# A helical minibinder against a Ralstonia DUF6953 family protein

The surface this binder covers is a patchwork of short strands, loops and stretches of helix on a DUF6953 family protein from Ralstonia. It exposes tyrosines, valines and a cysteine among many acidic side chains and some arginines. The 68-residue binder lays its first helix across this surface and reaches it with part of its second.

Target sequence: METADTTARWMLGQLERDDCLYQDDVVDWLIKAKAENLLRENSDGNLVVGRHVLDAFRAITETTVVWVKPDRYWRWRVKEDEPGRDARGY

Starting binder: SRARREAAKEAIRQVVKKLRPLLDLAVVYAFAAAGGDEERKREIEELEQEIRDFLSRREDELLEAAEQ

Predicted structure:
């Protein structure tokens, strides 16, 4: 049974393995795990990772990971990134 | 066969998904190297958009070819 905490740790494991983690892959994994209660619908009607999972993920990654908004994936922060948890917002 | 076509399409999608983060990081590094040179940054943004458009067109072409 998946919780926000177990999902966040799975996400970190994926990121550690691949250096890149797409939100759609997390959504698909949660659906297959029958944990749709950890998903939410955004304002466009699309299925996305729920806030409790995102909060748990941010808590264990702190400032080491950035969200790349245009392509909807997470990657490791590099020193060349601008401050903040979001990257490449344009 | 149908199974083979679907596997080929999935492989194409996975390759493109791996390329996008590489382009993103390249742009981040190029911006850092440009420093305060705003004209260079604009050139980098234009090149990024060209590469993104190229990848999108080639992805569409490969997916269409794999469907055949």
């Amino acid at each position: 049974m998946e919780t926000a905490d177990t999902t966040a740790r799975w996400m970190l494991g994926q990121l550690e393995r691949d250096d890149c983690l797409y939100q759609d892959d997390v959504v698909d994994w949660l659906i297959k795990a029958k944990a749709e209660n950890l998903l939410r619908e955004n304002s466009d009607g699309n299925l996305v990772v729920g806030r409790h999972v995102l909060d748990a993920f941010r808590a264990i990654t702190e400032t080491t990971v950035v969200w790349v908004k245009p392509d909807r994936y997470w990657r490791w922060r590099v020193k060349e990134d601008e401050p903040g948890r979001d990257a490449r917002g344009y | 066969s149908r199974a083979r076509r679907e596997a080929a399409k999935e492989a194409i999608r996975q390759v493109v998904k791996k390329l996008r983060p590489l382009l993103d990081l390249a742009v981040v590094y190029a911006f850092a190297a440009a420093g305060g040179d705003e004209e260079r940054k604009r050139e980098i943004e234009e090149l990024e958009q060209e590469i993104r458009d190229f990848l999108s067109r080639r992805e569409d072409e490969l997916l269409e070819a794999a469907e055949q």

All structures and outcomes here are model predictions, not experimental findings. Each mutant is made from the current lead, at first the starting binder, and compared with it. Mutations always refer to the binder.

## The middle of helix 1

P21V replaces a proline that rests against target C20 and Y73. The mutant is predicted to bind better and becomes the current lead. Valine keeps both contacts and adds target Y22, while binder K17 gains a salt bridge to target D24 and binder K18 a hydrogen bond to the backbone of target D18. Removing a mid-helix proline probably helps the neighbouring turn settle against the target.

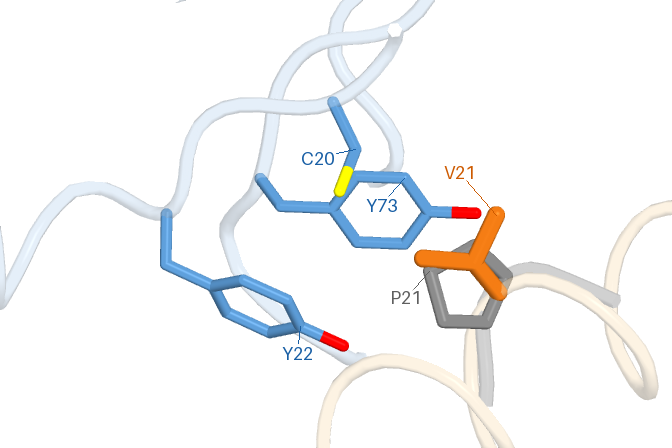
P21V beside target C20, Y22 and Y73, with the old side chain in gray, the new one in orange and target residues in blue. Here and below, any dashes link polar atoms that lie close in one sampled model; a bond that most other predictions lack is treated as absent in the text.

R20L/Y29R changes an arginine that grazes target Y22, D71 and Y73, and a tyrosine lying against target E80. This pair is expected to make a stronger binder, and both mutations are carried forward. Binder L20 makes only glancing contact, but R29 adds a salt bridge to target E80. The new charge pair is a plausible cause, although neither mutation is tested alone.

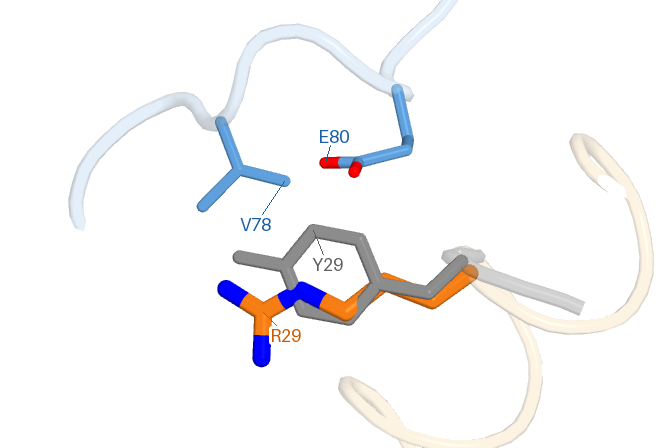
Y29R with target V78 and E80.

## The charged patch around target D71 and R88

R52K alters a helix 2 arginine that pairs with target D71 while sitting near the similarly charged target R88. Predicted binding is essentially unchanged, so the current lead stays. Lysine keeps the salt bridge and no longer approaches target R88, but binder E48 now lies near the acidic target D71. Either positive side chain seems to serve.

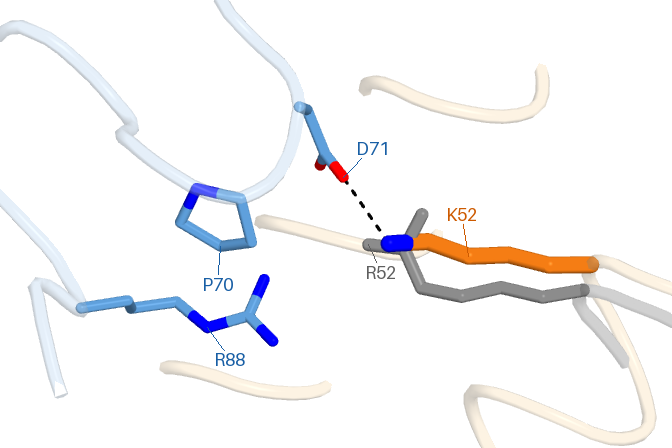
R52K with target P70, D71 and R88.

D24F removes an aspartate that forms salt bridges with target R75 and R88, hydrogen-bonds to target Y73 and touches target V68. The mutant is predicted to bind far worse. No reliable binding position emerges, so its contacts cannot be read. The likely problem is that a bulky, uncharged ring cannot stand in for a carboxylate between two arginines.

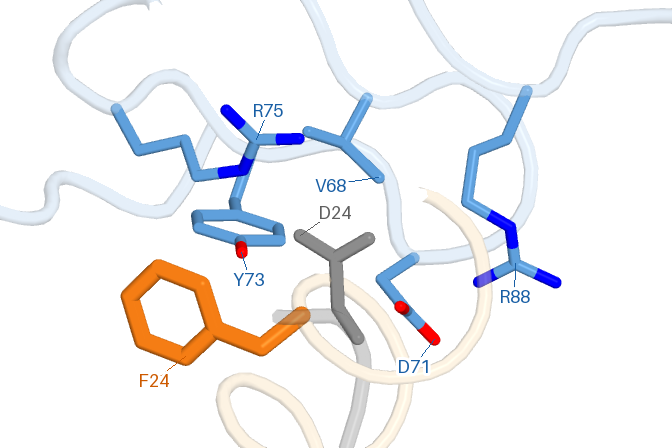
D24F, laid onto the earlier design's pose, with target V68, D71, Y73, R75 and R88.

## The rim of the interface and helix 2

In L20S/F31H, the outgoing leucine brushes target Y22 and D71, and the phenylalanine brushes target Y90. The result is expected to be a weaker binder. Binder S20 only skims target Y22, whereas H31 sits more firmly against target Y90. These contacts explain little; serine's lower preference for helices may contribute.

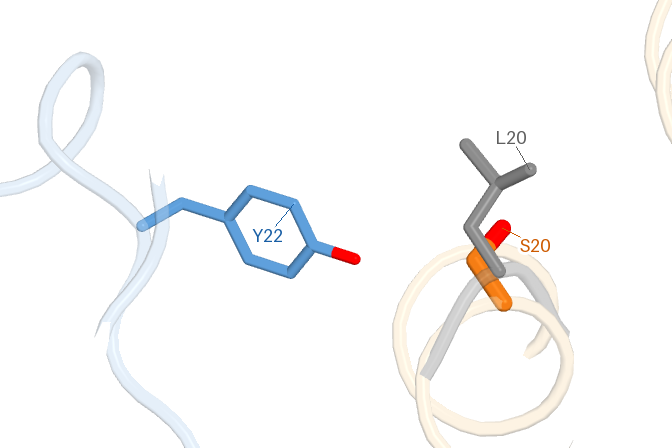
L20S with target Y22.

Q49E puts a negative charge on helix 2, replacing a glutamine with no lasting contact to the target. It is predicted to bind about as well as the current lead and is not kept. The glutamate also finds no partner, which probably explains the indifference.

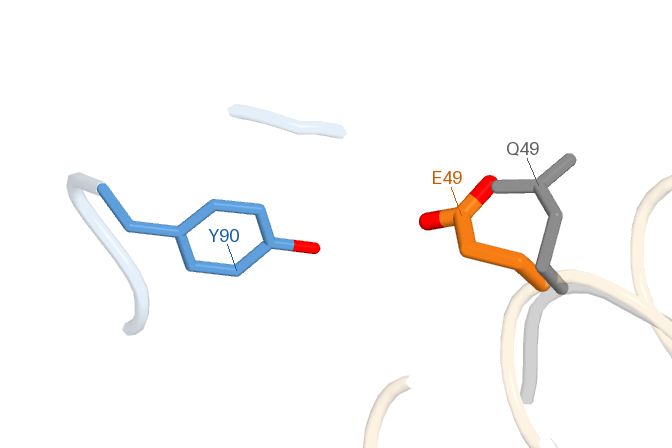
Q49E with target Y90.

F31Y/R52E adds a hydroxyl to the ring near target Y90 and reverses the charge that pairs with target D71. Binding is predicted to be much worse. Binder Y31 leans on target Y90, but E52 now presents one acid to another. Trading a salt bridge for repulsion is the likelier cause, though the tyrosine's share is unknown.

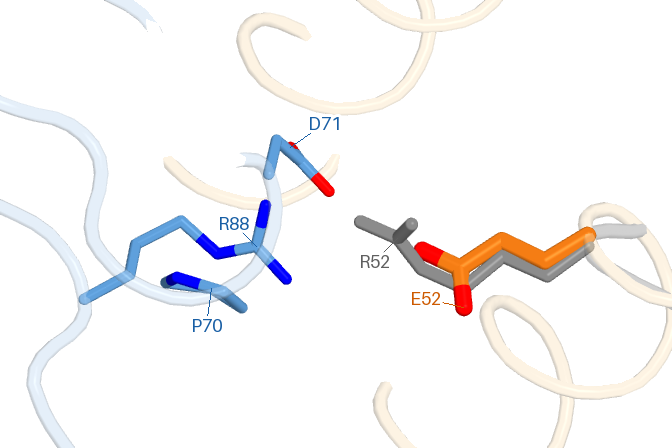
R52E with target P70, D71 and R88.

## The polar and greasy contacts of the two helices

K17F/K18M replaces adjacent lysines. Binder K17 bridges to target D24 and D25, lies against target Y22 and shares a backbone hydrogen bond with it; binder K18 bonds to the backbone of target D18. A far weaker binder is expected. Binder F17 touches target C20, Y22 and Y73, but the polar links are gone, M18 is unengaged, and V21 loses target Y22. Hydrophobic contact appears to be a poor substitute on this acidic stretch.

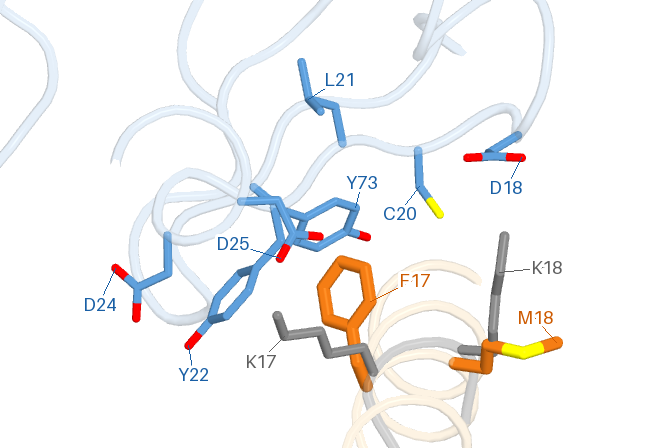
K17F and K18M with target D18, C20, Y22, D24, D25 and Y73.

L25P/R52P changes the leucine that covers target R75 and V78, along with the arginine paired to target D71. This mutant is predicted to bind far worse, and the model cannot place it on the target with confidence. Proline lacks the backbone hydrogen a helix needs, so both helices may be distorted as well as deprived of contacts.

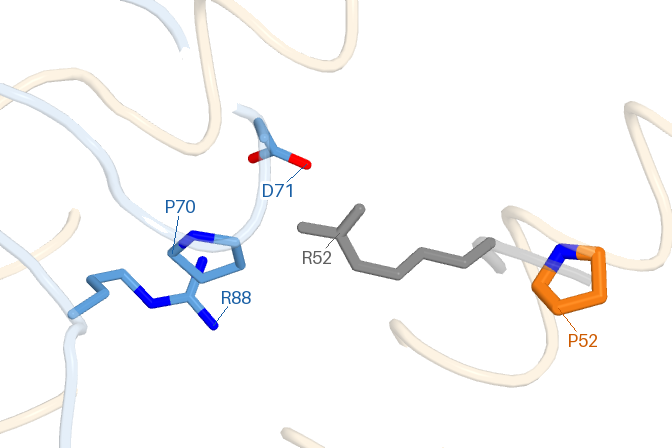
R52P, laid onto the earlier design's pose, with target P70, D71 and R88.

K18L changes only the lysine that hydrogen-bonds to the backbone of target D18. It is expected to be a weaker binder. Leucine makes no persistent contact, and binder L25 slips off target V78. The site seems to want a long side chain that can donate a hydrogen bond, which leucine cannot do.

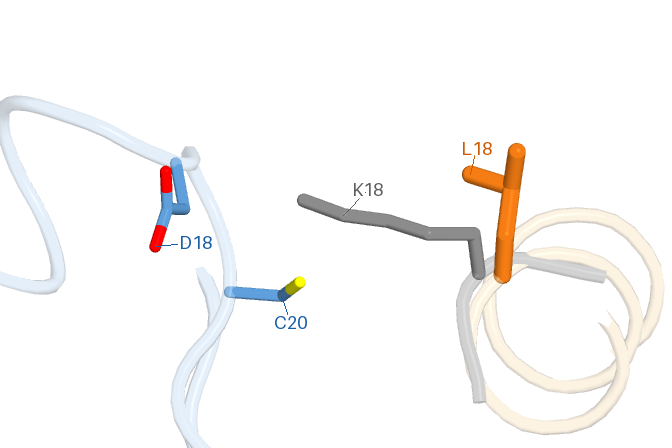
K18L with target D18 and C20.

## The surroundings of target R88

V28I/R52Q enlarges a valine touching target E80 and neutralizes the partner of target D71. The prediction is for much worse binding. Binder I28 reaches target R88 as well as E80, but Q52 no longer engages the target. Binder D24 also loses target V68, and binder V27 loses target R88. The missing salt bridge is a likely cause, with crowding by isoleucine another possibility.

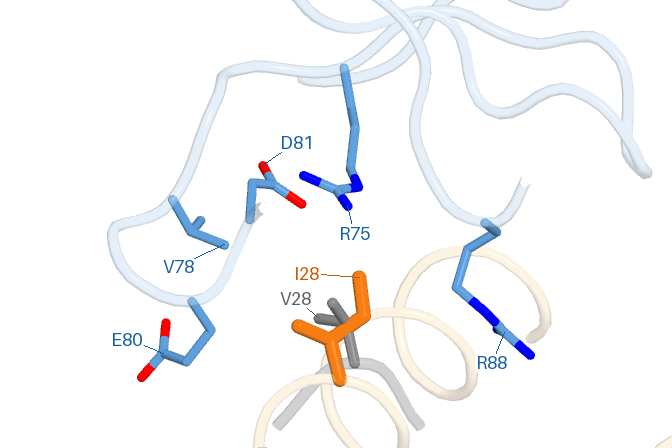
V28I with target R75, V78, E80, D81 and R88.

F31Y/R52I again changes the phenylalanine beside target Y90 and the arginine bridging to target D71. It is expected to be a far weaker binder. Binder Y31 only skims target Y90, and I52 holds no contact. Every mutant so far that lacks a positive charge at binder position 52 fares badly, which suggests the charge matters, although each carries a second mutation.

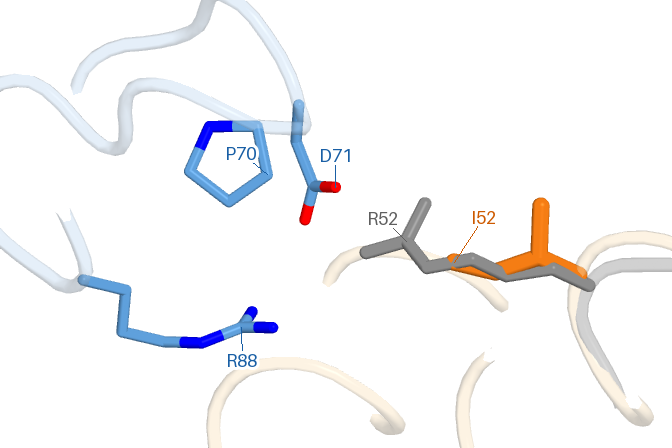
R52I with target P70, D71 and R88.

L20K/V27T makes two hydrophobic positions polar: the leucine grazing target Y22 and D71, and the valine against target R88. The pair is predicted to bind worse. Both new residues keep the old contacts, with no salt bridge from binder K20. Binder V28 gains target R88, while binder D24 loses its close packing against target Y73. These small shifts do not clearly explain the loss.

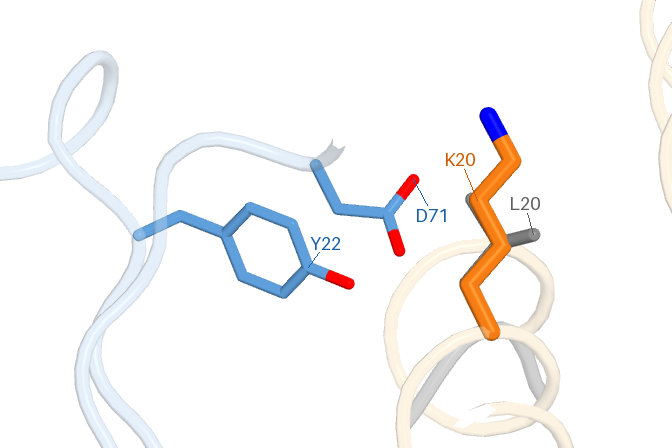
L20K with target Y22 and D71.

## The target's stretch from D18 to Y22

K18R/F31D replaces the lysine bonded to the backbone of target D18 and the phenylalanine at the edge of target Y90. No real change in binding is predicted, and the current lead stands. Binder R18 preserves the hydrogen bond, while D31 makes no regular contact. Unless the two effects cancel, the ring at binder position 31 contributes little.

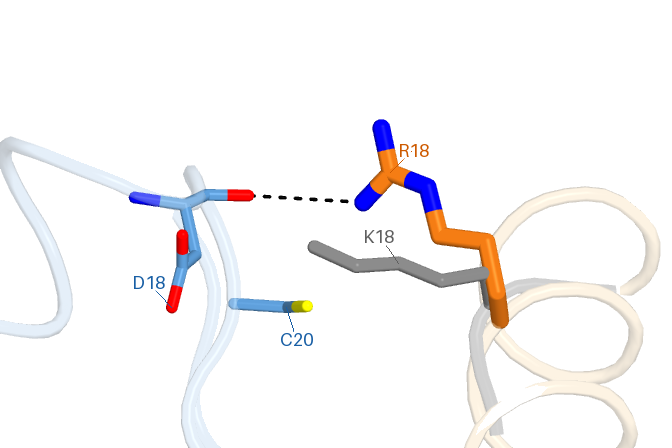
K18R, from the double mutant, with target D18 and C20.

K18R alone tests the same link to the backbone of target D18. It is expected to bind about equally well and is not adopted. Arginine keeps the hydrogen bond, and here also lies against target D18 and forms a salt bridge with it. Extra contacts need not pay, perhaps because exposed charges are already well served by water.

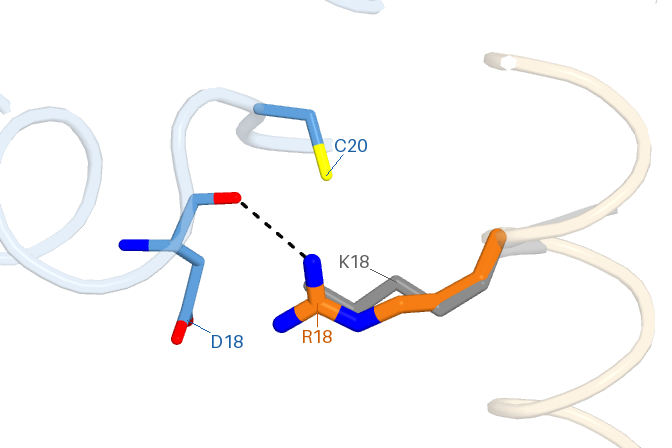
K18R, as a single mutation, with target D18 and C20.

V21Y/R52K changes the valine touching target C20, Y22 and Y73, together with the arginine paired to target D71. The mutant is predicted to bind better and becomes the current lead, with both mutations kept. Binder Y21 spreads over target D19, C20, Y73 and R75 and makes a backbone hydrogen bond with target Y22. Binder K52 retains its salt bridge, V28 gains target R88, and L25 loses target V78. Since R52K alone was neutral, the tyrosine probably supplies the gain by covering more surface.

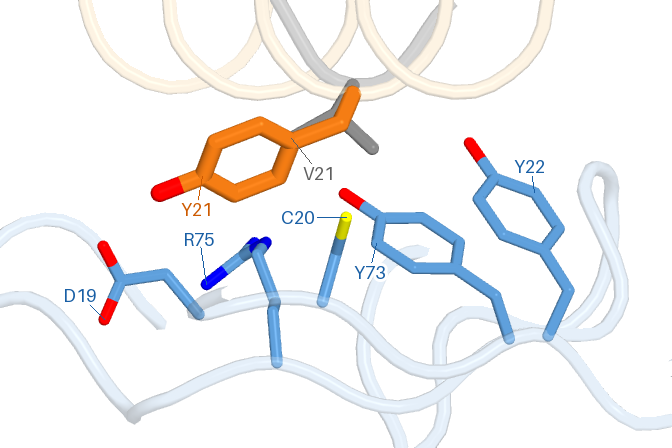
V21Y with target D19, C20, Y22, Y73 and R75.

## The salt bridges across the interface

D24Y/E48W replaces two acids that pair with target R88 and lie near target D71. Binder D24 also bridges to target R75, hydrogen-bonds to Y73 and touches V68. A weaker binder is expected. Binder Y24 retains only target V68, and W48 just brushes target D71. Binder V27 and V28 lose target R88, and Y21 loses its hydrogen bond. As with D24F, aromatic bulk seems unable to replace charge pairing, though the penalty is smaller in this different setting.

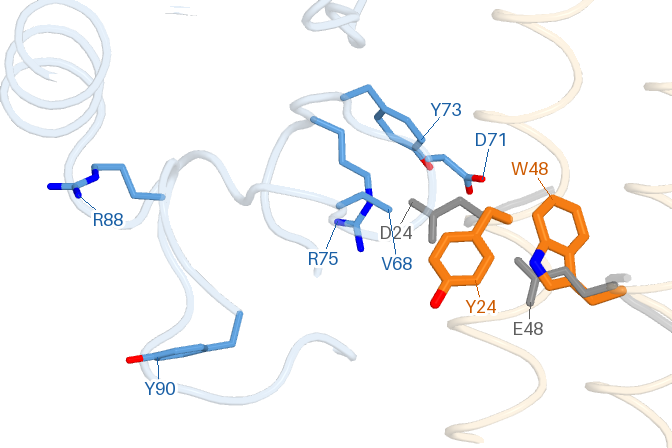
D24Y and E48W with target V68, D71, Y73, R75, R88 and Y90.

K17T/R29D removes the lysine linked to target Y22, D24 and D25 and reverses the charge paired with target E80. It is predicted to bind far worse. The binder adopts a different pose, with T17 against target G84 and D29 unengaged. Losing salt bridges at both ends of the helix's contact face probably lets it shift, but the two effects cannot be separated.

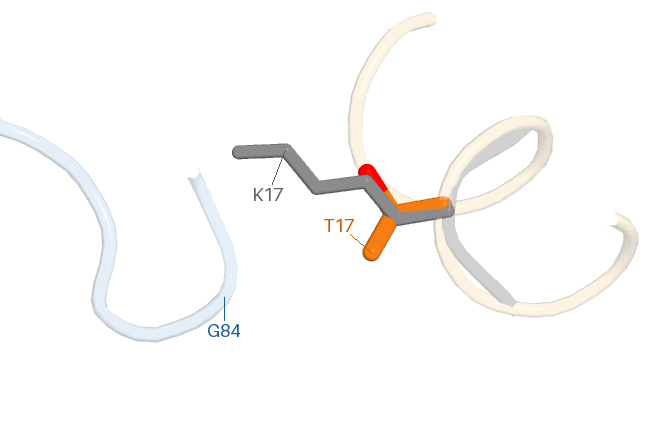
K17T with target G84, the old binder laid onto the new pose.

## The whole interface

The best design overall is the V21Y/R52K mutant, which differs from the start by R20L/P21Y/Y29R/R52K. It is predicted to bind far better than the starting binder, and its interface is modelled with confidence.

Final binder: SRARREAAKEAIRQVVKKLLYLLDLAVVRAFAAAGGDEERKREIEELEQEIKDFLSRREDELLEAAEQ

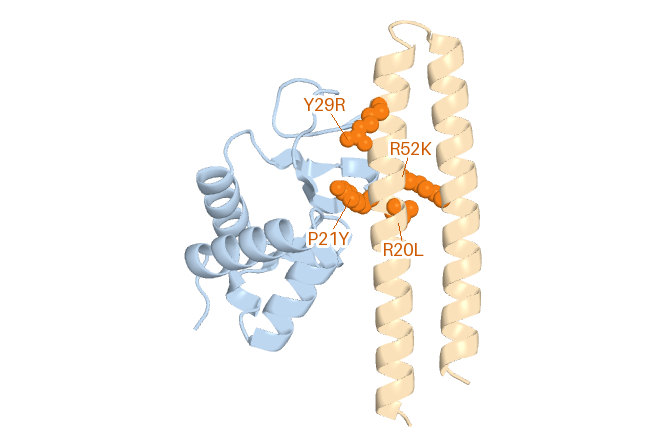
The final complex, with the target in pale blue, the binder in pale orange and the side chains that differ from the start as orange spheres.

## What this target wants from a binder

The predictions favor a continuous helix whose charges complement the target's. Binder position 24 wants an aspartate facing target R75, R88 and Y73, with binder E48 also pairing with target R88. Positive side chains suit the surrounding acids: lysine at binder position 17 for target D24 and D25, arginine at 29 for target E80, and lysine or arginine at both 18 and 52, for target D18 and D71 respectively. The evidence for 17, 29, 48 and the need for charge at 52 comes from paired mutations and is less certain.

At binder position 21, the predictions favor tyrosine over valine and valine over proline, for covering target C20, Y73 and their neighbours. Binder L25, V27 and V28 supply modest hydrophobic contact with target R75, E80 and R88. Leucine accompanies the best results at binder position 20, while 31 and 49 look more forgiving.

The changes to avoid, by these predictions, are prolines within the helices, acids facing the target's acids, and hydrophobic or aromatic residues in place of the polar contacts at binder positions 17, 18, 24 and 52.